# Side-chain swaps in a minibinder against shikimate kinase

The target was shikimate kinase from Actinomycetes.

Target sequence: MSGPLAVFVGPMGSGKTRIGKRVAAALGVPFTDTDKVIVAQHGPIAELFDTHGEPHFRALERDTVREALTGAGIVSLGGGAVLDASTRELLAAHRVVYLTITAEAVASRLGDGKRPLVRGGIGDWQRIYDERKPVYESLASVTFDTSRLPYDRIAADVVTWLEAR

Starting binder sequence: NENLEEFISMIYSVDDYELEQMKGFIDEFAPEFDQDDEELRRALRTFNRRLARWRERLARGEVTPGEQ

Here is the predicted structure of the unmutated complex.
Amino acid sequence: MSGPLAVFVGPMGSGKTRIGKRVAAALGVPFTDTDKVIVAQHGPIAELFDTHGEPHFRALERDTVREALTGAGIVSLGGGAVLDASTRELLAAHRVVYLTITAEAVASRLGDGKRPLVRGGIGDWQRIYDERKPVYESLASVTFDTSRLPYDRIAADVVTWLEAR
Amino acid sequence: NENLEEFISMIYSVDDYELEQMKGFIDEFAPEFDQDDEELRRALRTFNRRLARWRERLARGEVTPGEQ
Repeated sequence: MSGPLAVFVGPMGSGKTRIGKRVAAALGVPFTDTDKVIVAQHGPIAELFDTHGEPHFRALERDTVREALTGAGIVSLGGGAVLDASTRELLAAHRVVYLTITAEAVASRLGDGKRPLVRGGIGDWQRIYDERKPVYESLASVTFDTSRLPYDRIAADVVTWLEAR
Repeated sequence: NENLEEFISMIYSVDDYELEQMKGFIDEFAPEFDQDDEELRRALRTFNRRLARWRERLARGEVTPGEQ
């Protein structure tokens, strides 16, 4: 079997990096965050957008994901990486862990938890996430909701799932 | 700050055709973070530059709202 043990996908706030790092540590394998690889190889993401625009960044992202999928350990993808069709084709051969989060949990994590959730901004986030959700679902080998549990518990559940294979 | 890193990552995950729709969320929640954080400042400036370029392309008829 070649490639990573698991690939993490999901929206902002779902804990992909935190949970992915914990899973990698528990299994004694490397952890790769593809956004960090892009930065290490090509410089700050802000500069890539400012200088070359989104299509260039998405091409670098696609190439970085392709390379990471030949590697080992645990890989975490940026939230938009799955929108690339060739990336989705590659992911079909891999174990994909989809981490979900509710709009309420996102808003609570960003605010102090005392404000009403009727603010318009979280609704905009929800609409974009709802558009992406079928893509994440089509890729998922397994799904974990991170809204209400500590990251250590979610990581332990992922490890249990991976070891059952 | 773990929440800040994820917020910044989300900003970069937004596609050009989503920028207008996501601006409200970003403007509403960015103040929850340290406004002197340099990575946040960079991400917000880049986001606003991307949005300005997108609006200009829309005005020239080079793209269509809500289309990929």

Every structure and effect reported here came from computational prediction rather than measurement.

## The binder's first loop and the start of helix 2

By the model's reckoning, the Asp15Glu mutant was a far stronger binder than its parent, the starting design. In the binder's loop, Asp15 had formed a salt bridge with target Arg58 while resting against the like-charged Glu54. Glu15 kept both contacts and also reached target Leu83, although binder Ser13 lost a backbone hydrogen bond to Arg58. The extra methylene probably added packing without sacrificing the charge. This mutant became the parent.

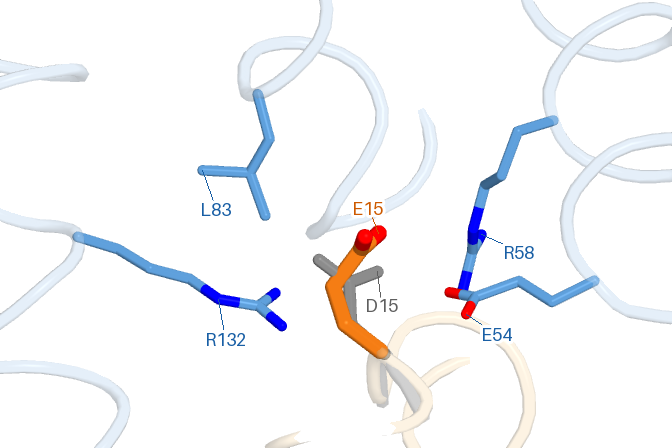
Asp15Glu, with the old side chain in gray, the new one in orange, and target Glu54, Arg58, Leu83 and Arg132 in blue. These views use one predicted model apiece and draw its polar contacts as dashes; only those that persist from model to model count as bonds in the text.

Introducing Gln21Arg into helix 2 left the predicted affinity about the same. Both side chains lay against target Ile128, and the arginine added a salt bridge to target Glu131. The new pair may have been worth little because water competes for charges on a protein surface. The parent was unchanged.

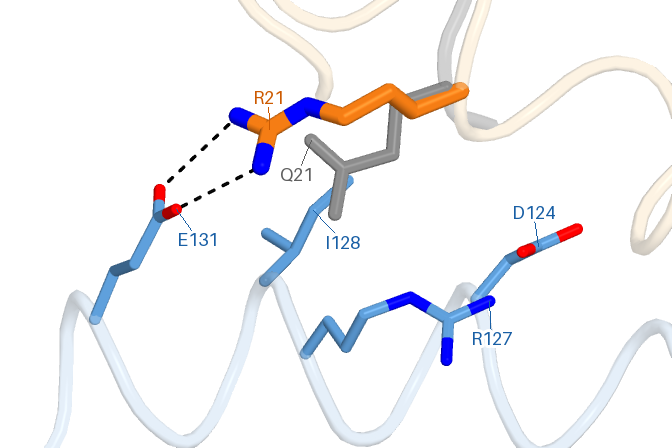
Gln21Arg with target Asp124, Arg127, Ile128 and Glu131.

Glu18Asp, in the same helix, produced looser predicted binding than the parent and was dropped. Asp18 still touched target Ile128 and remained near the like-charged Glu131, but lacked the salt bridge that Glu18 had made with target Arg132. Binder Glu15 also lost its bridge to target Arg58, while Ser13 regained its hydrogen bond there. The shorter acid apparently kept the repulsion without reaching the compensating charge.

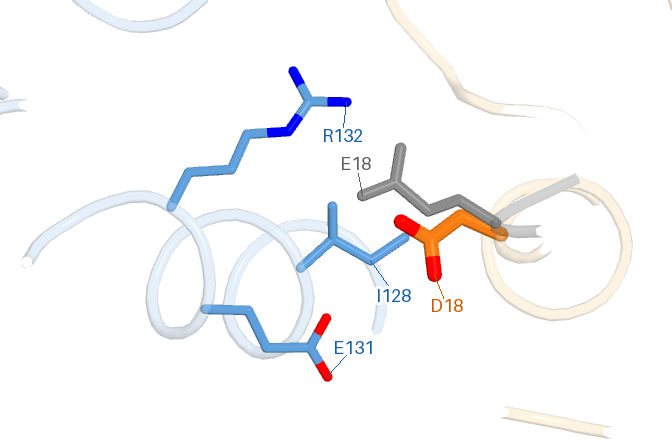
Glu18Asp with target Ile128, Glu131 and Arg132.

## Helices 1 and 2

The Glu5Ser mutant was expected to bind about as well as the parent, which stayed in place. Glu5, in helix 1, had paired with target Lys36, whereas serine made no lasting contact with the target. Binder Phe7 also slipped off target Leu110. The tolerance suggested that the Lys36 salt bridge contributed little.

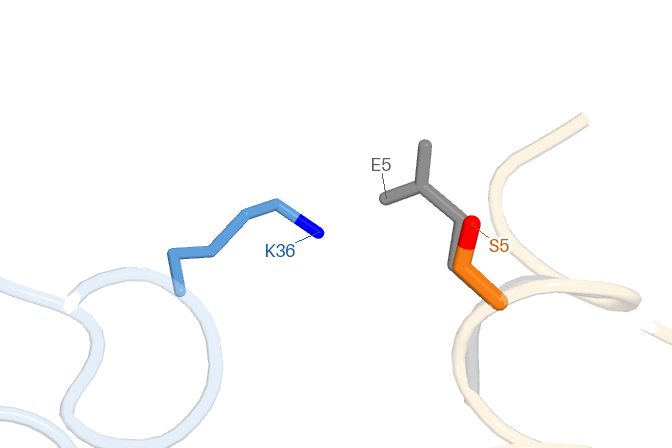
Glu5Ser with target Lys36.

The model rated Phe7Ala, also in helix 1, a much weaker binder than the parent, and it was discarded. The phenyl ring had rested on target Leu110, which alanine only grazed. In addition, binder Phe25 lost contact with target Met12, and binder Phe29 with target Ile122. Since Glu5Ser had lost the Leu110 contact without penalty, the ring's larger role may have been to brace these neighboring aromatics.

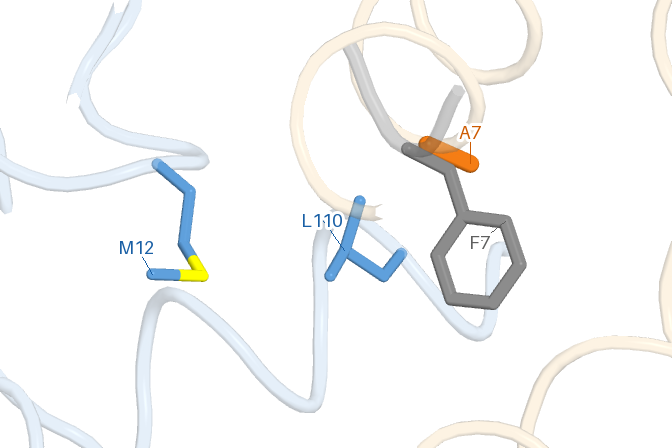
Phe7Ala with target Met12 and Leu110.

Introducing Met22Ser into helix 2 lowered the predicted affinity, so methionine was retained. Its long, nonpolar side chain had covered target Trp125 and Ile128, while serine merely brushed Ile128. A small polar residue probably left this hydrophobic surface poorly buried.

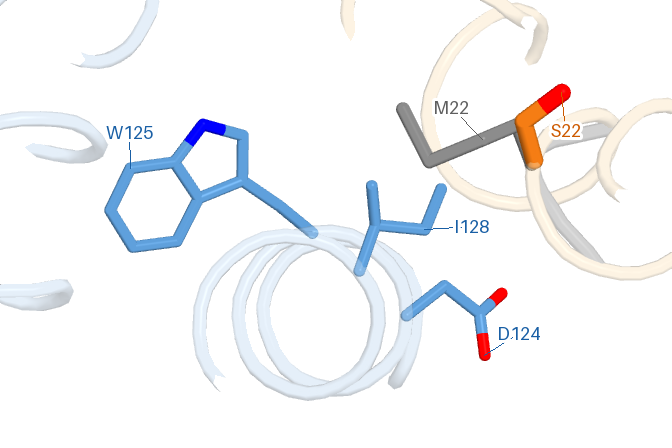
Met22Ser with target Asp124, Trp125 and Ile128.

## The patch around target Ala46 and Phe49

Compared with the parent, Thr46Asn in binder helix 3 gave looser modelled binding and was not kept. Threonine had packed against target Ala46, Phe49 and Asp50 and hydrogen-bonded to Asp50. Asparagine preserved that bond and added one to the Ala46 backbone, but no longer packed against Asp50, and binder Glu15 lost its packing against target Glu54. The close fit of the branched threonine seemed to matter more than an additional hydrogen bond.

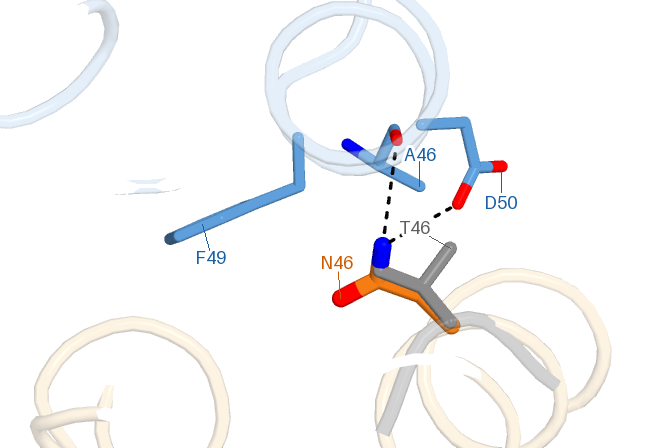
Thr46Asn with target Ala46, Phe49 and Asp50.

The Tyr12Trp mutant was predicted to bind more tightly than the parent. At the end of helix 1, both rings lay against target Ile45, Ala46 and Phe49, and both residues hydrogen-bonded through their backbone to target Arg58. Tryptophan gave up the tyrosine's hydrogen bond to the Ala46 backbone and gained no new partner, so its broader ring may simply have covered the nonpolar patch better. The new parent carried both Glu15 and Trp12.

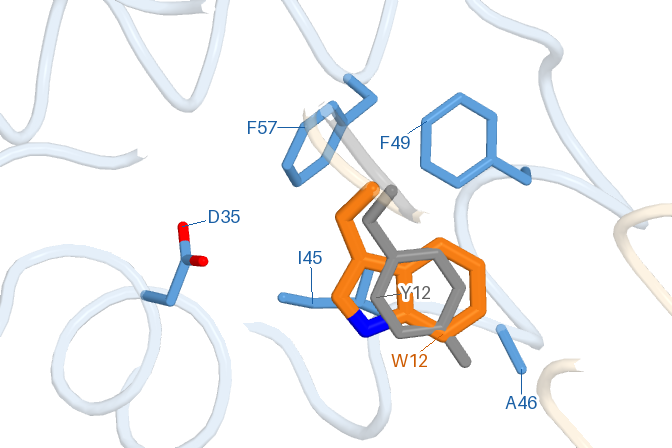
Tyr12Trp with target Asp35, Ile45, Ala46, Phe49 and Phe57.

## Helix 2 and the binder's N-terminal end

By the model's reckoning, Phe29Glu was a far weaker binder than the parent, and it was rejected. Phe29, in helix 2, had nestled among target Ala107, Leu110 and Ile122. The mutant could not be placed reliably on the target, so its contacts were unknown. A likely cause was the cost of burying a carboxylate among nonpolar side chains, together with the loss of the ring.

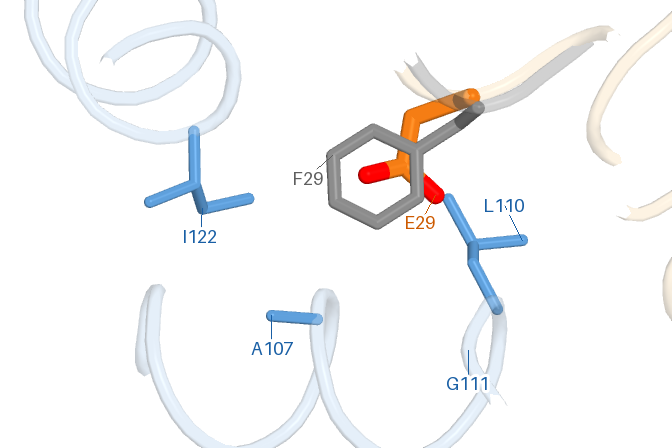
Phe29Glu, laid onto the parent's pose, with target Ala107, Leu110, Gly111 and Ile122.

Introducing Glu18Phe sharply lowered the predicted affinity, and the parent stood. Glu18 had lain against target Ile128, near Glu131, and paired with Arg132; the mutant yielded no dependable binding arrangement. Although a ring might suit Ile128, it could not form the salt bridge. Together with Glu18Asp, this suggested that the position needed both negative charge and sufficient reach.

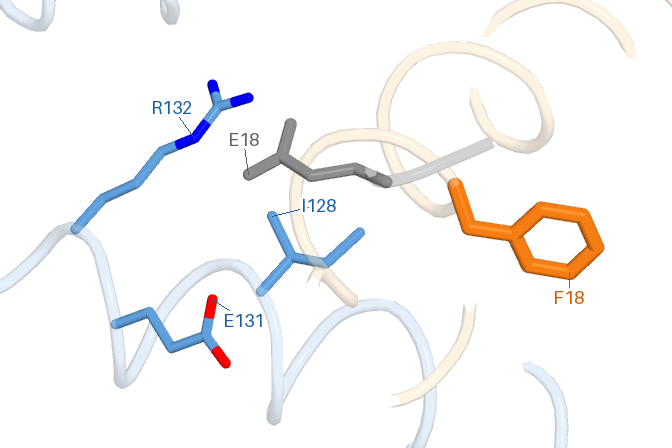
Glu18Phe, laid onto the parent's pose, with target Ile128, Glu131 and Arg132.

Asn3Lys, at the start of helix 1, produced computed binding roughly equivalent to the parent's and was not adopted. Lysine kept the asparagine's hydrogen bond to the backbone of target Arg109 and also packed against that residue. Meanwhile, binder Glu6 lost a hydrogen bond to the target Gly13 backbone, and binder Glu28 lost contact with target Arg119. These gains and losses may have cancelled.

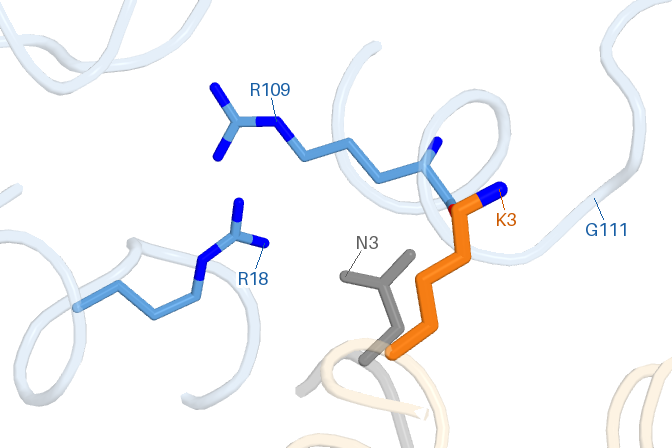
Asn3Lys with target Arg18, Arg109 and Gly111.

The Glu32Gln mutant was expected to bind more tightly than the parent. At the end of helix 2, Glu32 had touched target Gly111 and formed a salt bridge with Arg115. Gln32 packed against both and hydrogen-bonded to the backbone of target Asp112. Binder Glu28 moved from target Arg119 to Val118, packing against it and bonding to its backbone, and binder Gly24 gained a backbone hydrogen bond to target Asp124. An amide, which can donate as well as accept hydrogen bonds, apparently suited this target loop better than an acid. The swap joined Glu15 and Trp12 in the parent.

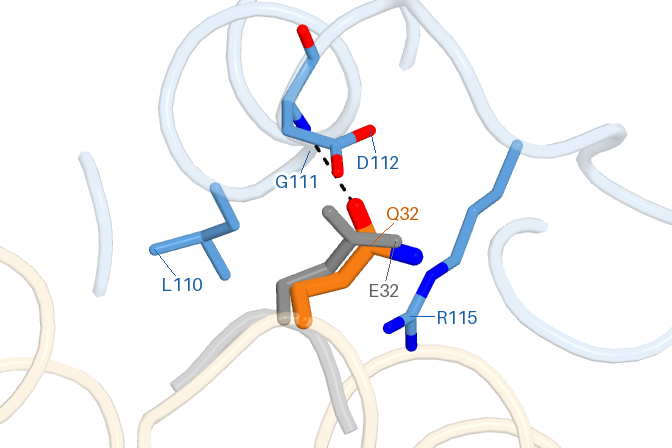
Glu32Gln with target Leu110, Gly111, Asp112 and Arg115.

## Aromatic and charged contacts across the three helices

The model judged Trp12Tyr, which restored the original residue, a far weaker binder than the parent, so tryptophan stayed. Tyrosine kept the packing against target Ile45, Ala46 and Phe49 and the backbone bond to Arg58, and binder Met10 even gained contact with target Leu110. These contacts did not explain the large loss, but its direction agreed with the earlier preference for the larger ring.

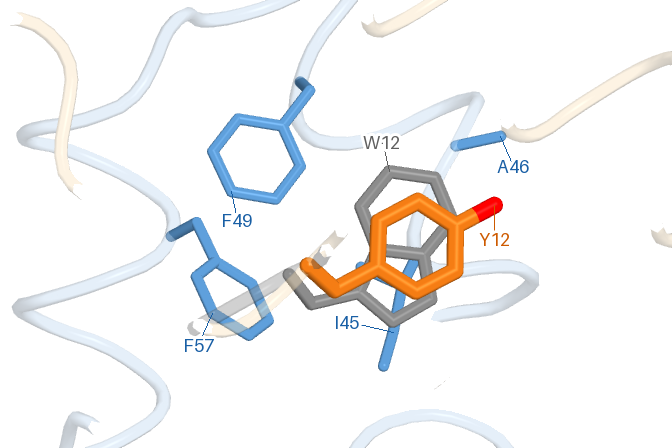
Trp12Tyr with target Ile45, Ala46, Phe49 and Phe57.

Introducing Phe25Leu into the middle of helix 2 reduced the predicted affinity, and the swap was set aside. Phe25 had spanned target Met12, Leu110, Gly121, Ile122 and Trp125. Leucine kept a backbone hydrogen bond to target Asp124 but fell short of Met12 and Leu110. Binder Met22 also lost its packing against target Trp125, and binder Glu28 against target Gly121. Although nonpolar, leucine appeared too small for this pocket.

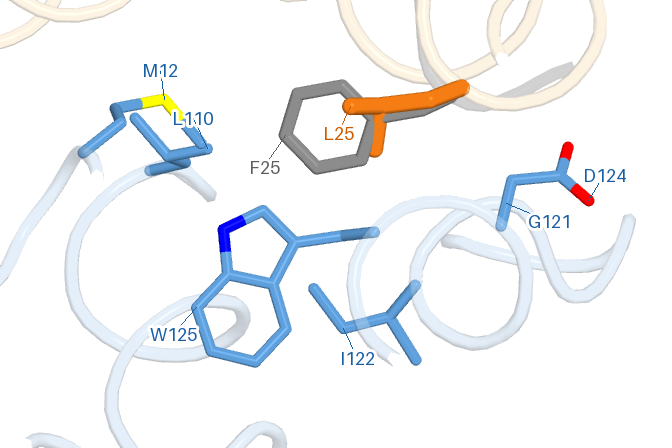
Phe25Leu with target Met12, Leu110, Gly121, Ile122, Asp124 and Trp125.

Arg53Lys in helix 3 gave about the same modelled binding as the parent, which was retained. Arginine had hydrogen-bonded to the backbone of target Asp50, whereas lysine found no stable partner, and binder Glu28 lost its packing against target Val118. Neither contact seemed essential.

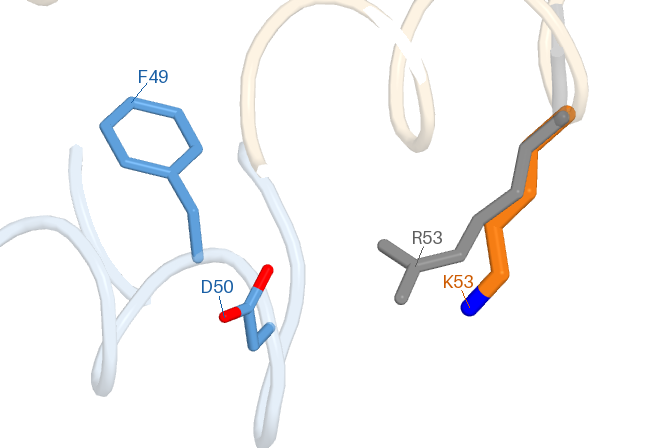
Arg53Lys with target Phe49 and Asp50.

The Glu18Phe mutant, now made in the parent containing Gln32, was expected to bind far less tightly and was again rejected. As before, the swap removed the acid that lay against target Ile128 and paired with Arg132, and no trustworthy complex emerged. The improvement at the other end of helix 2 evidently did not compensate.

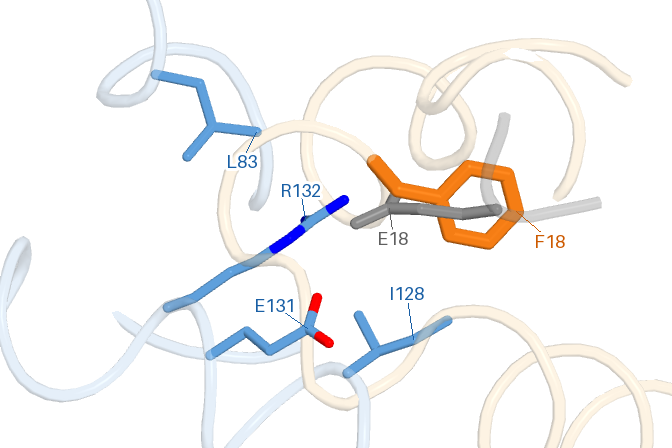
Glu18Phe, laid onto the parent's pose, with target Leu83, Ile128, Glu131 and Arg132.

By the model's reckoning, Phe25Asn was a much weaker binder than the parent, and it was not carried forward. A small amide replaced the ring that had filled the pocket between target Met12, Leu110, Ile122 and Trp125, and the binder's position became uncertain. The penalty exceeded that of leucine, suggesting that both size and nonpolar character mattered here.

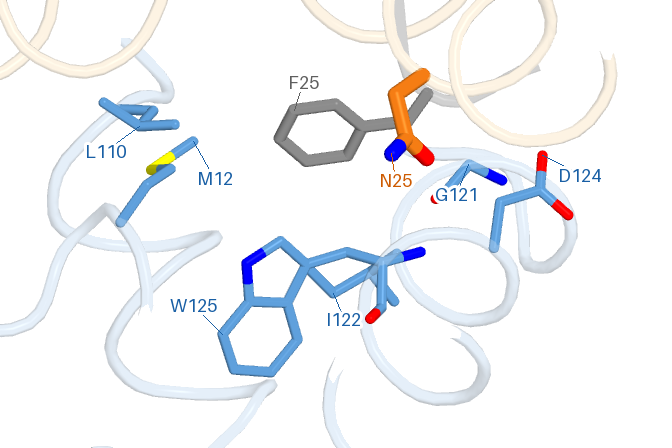
Phe25Asn, laid onto the parent's pose, with target Met12, Leu110, Gly121, Ile122, Asp124 and Trp125.

## The interface as a whole

The best design combined Tyr12Trp, Asp15Glu and Glu32Gln. It was predicted to bind far more strongly than the starting design, with a confidently modelled interface.

Final binder sequence: NENLEEFISMIWSVEDYELEQMKGFIDEFAPQFDQDDEELRRALRTFNRRLARWRERLARGEVTPGEQ

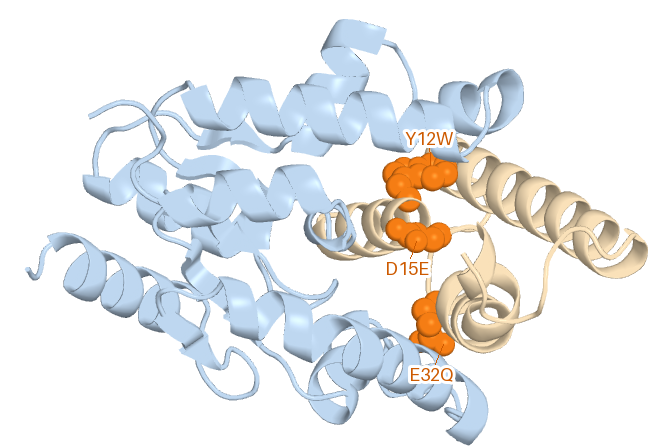
The final complex, with the target in pale blue, the binder in pale orange, and the side chains that differ from the start as orange spheres.

The predictions favored large nonpolar side chains on two target surfaces. The one formed by target Met12, Ala107, Leu110, Ile122, Trp125 and Ile128 was best served by phenylalanine at binder positions 7, 25 and 29 and methionine at 22. The patch of target Ile45, Ala46 and Phe49 preferred tryptophan to tyrosine at binder position 12, and threonine to asparagine at 46.

Among polar contacts, the predictions favored glutamate over aspartate at binder position 15, near target Arg58 and Leu83, and at 18, opposite target Arg132. At binder position 32, neutral glutamine suited the target loop from Gly111 to Arg115. Binder positions 3, 5, 21 and 53 tolerated the swaps tried, and an added salt bridge or hydrogen bond did not by itself ensure a gain. The changes to avoid, on these predictions, were shortening either glutamate, placing a ring at 18, and putting smaller or polar side chains against the nonpolar surfaces.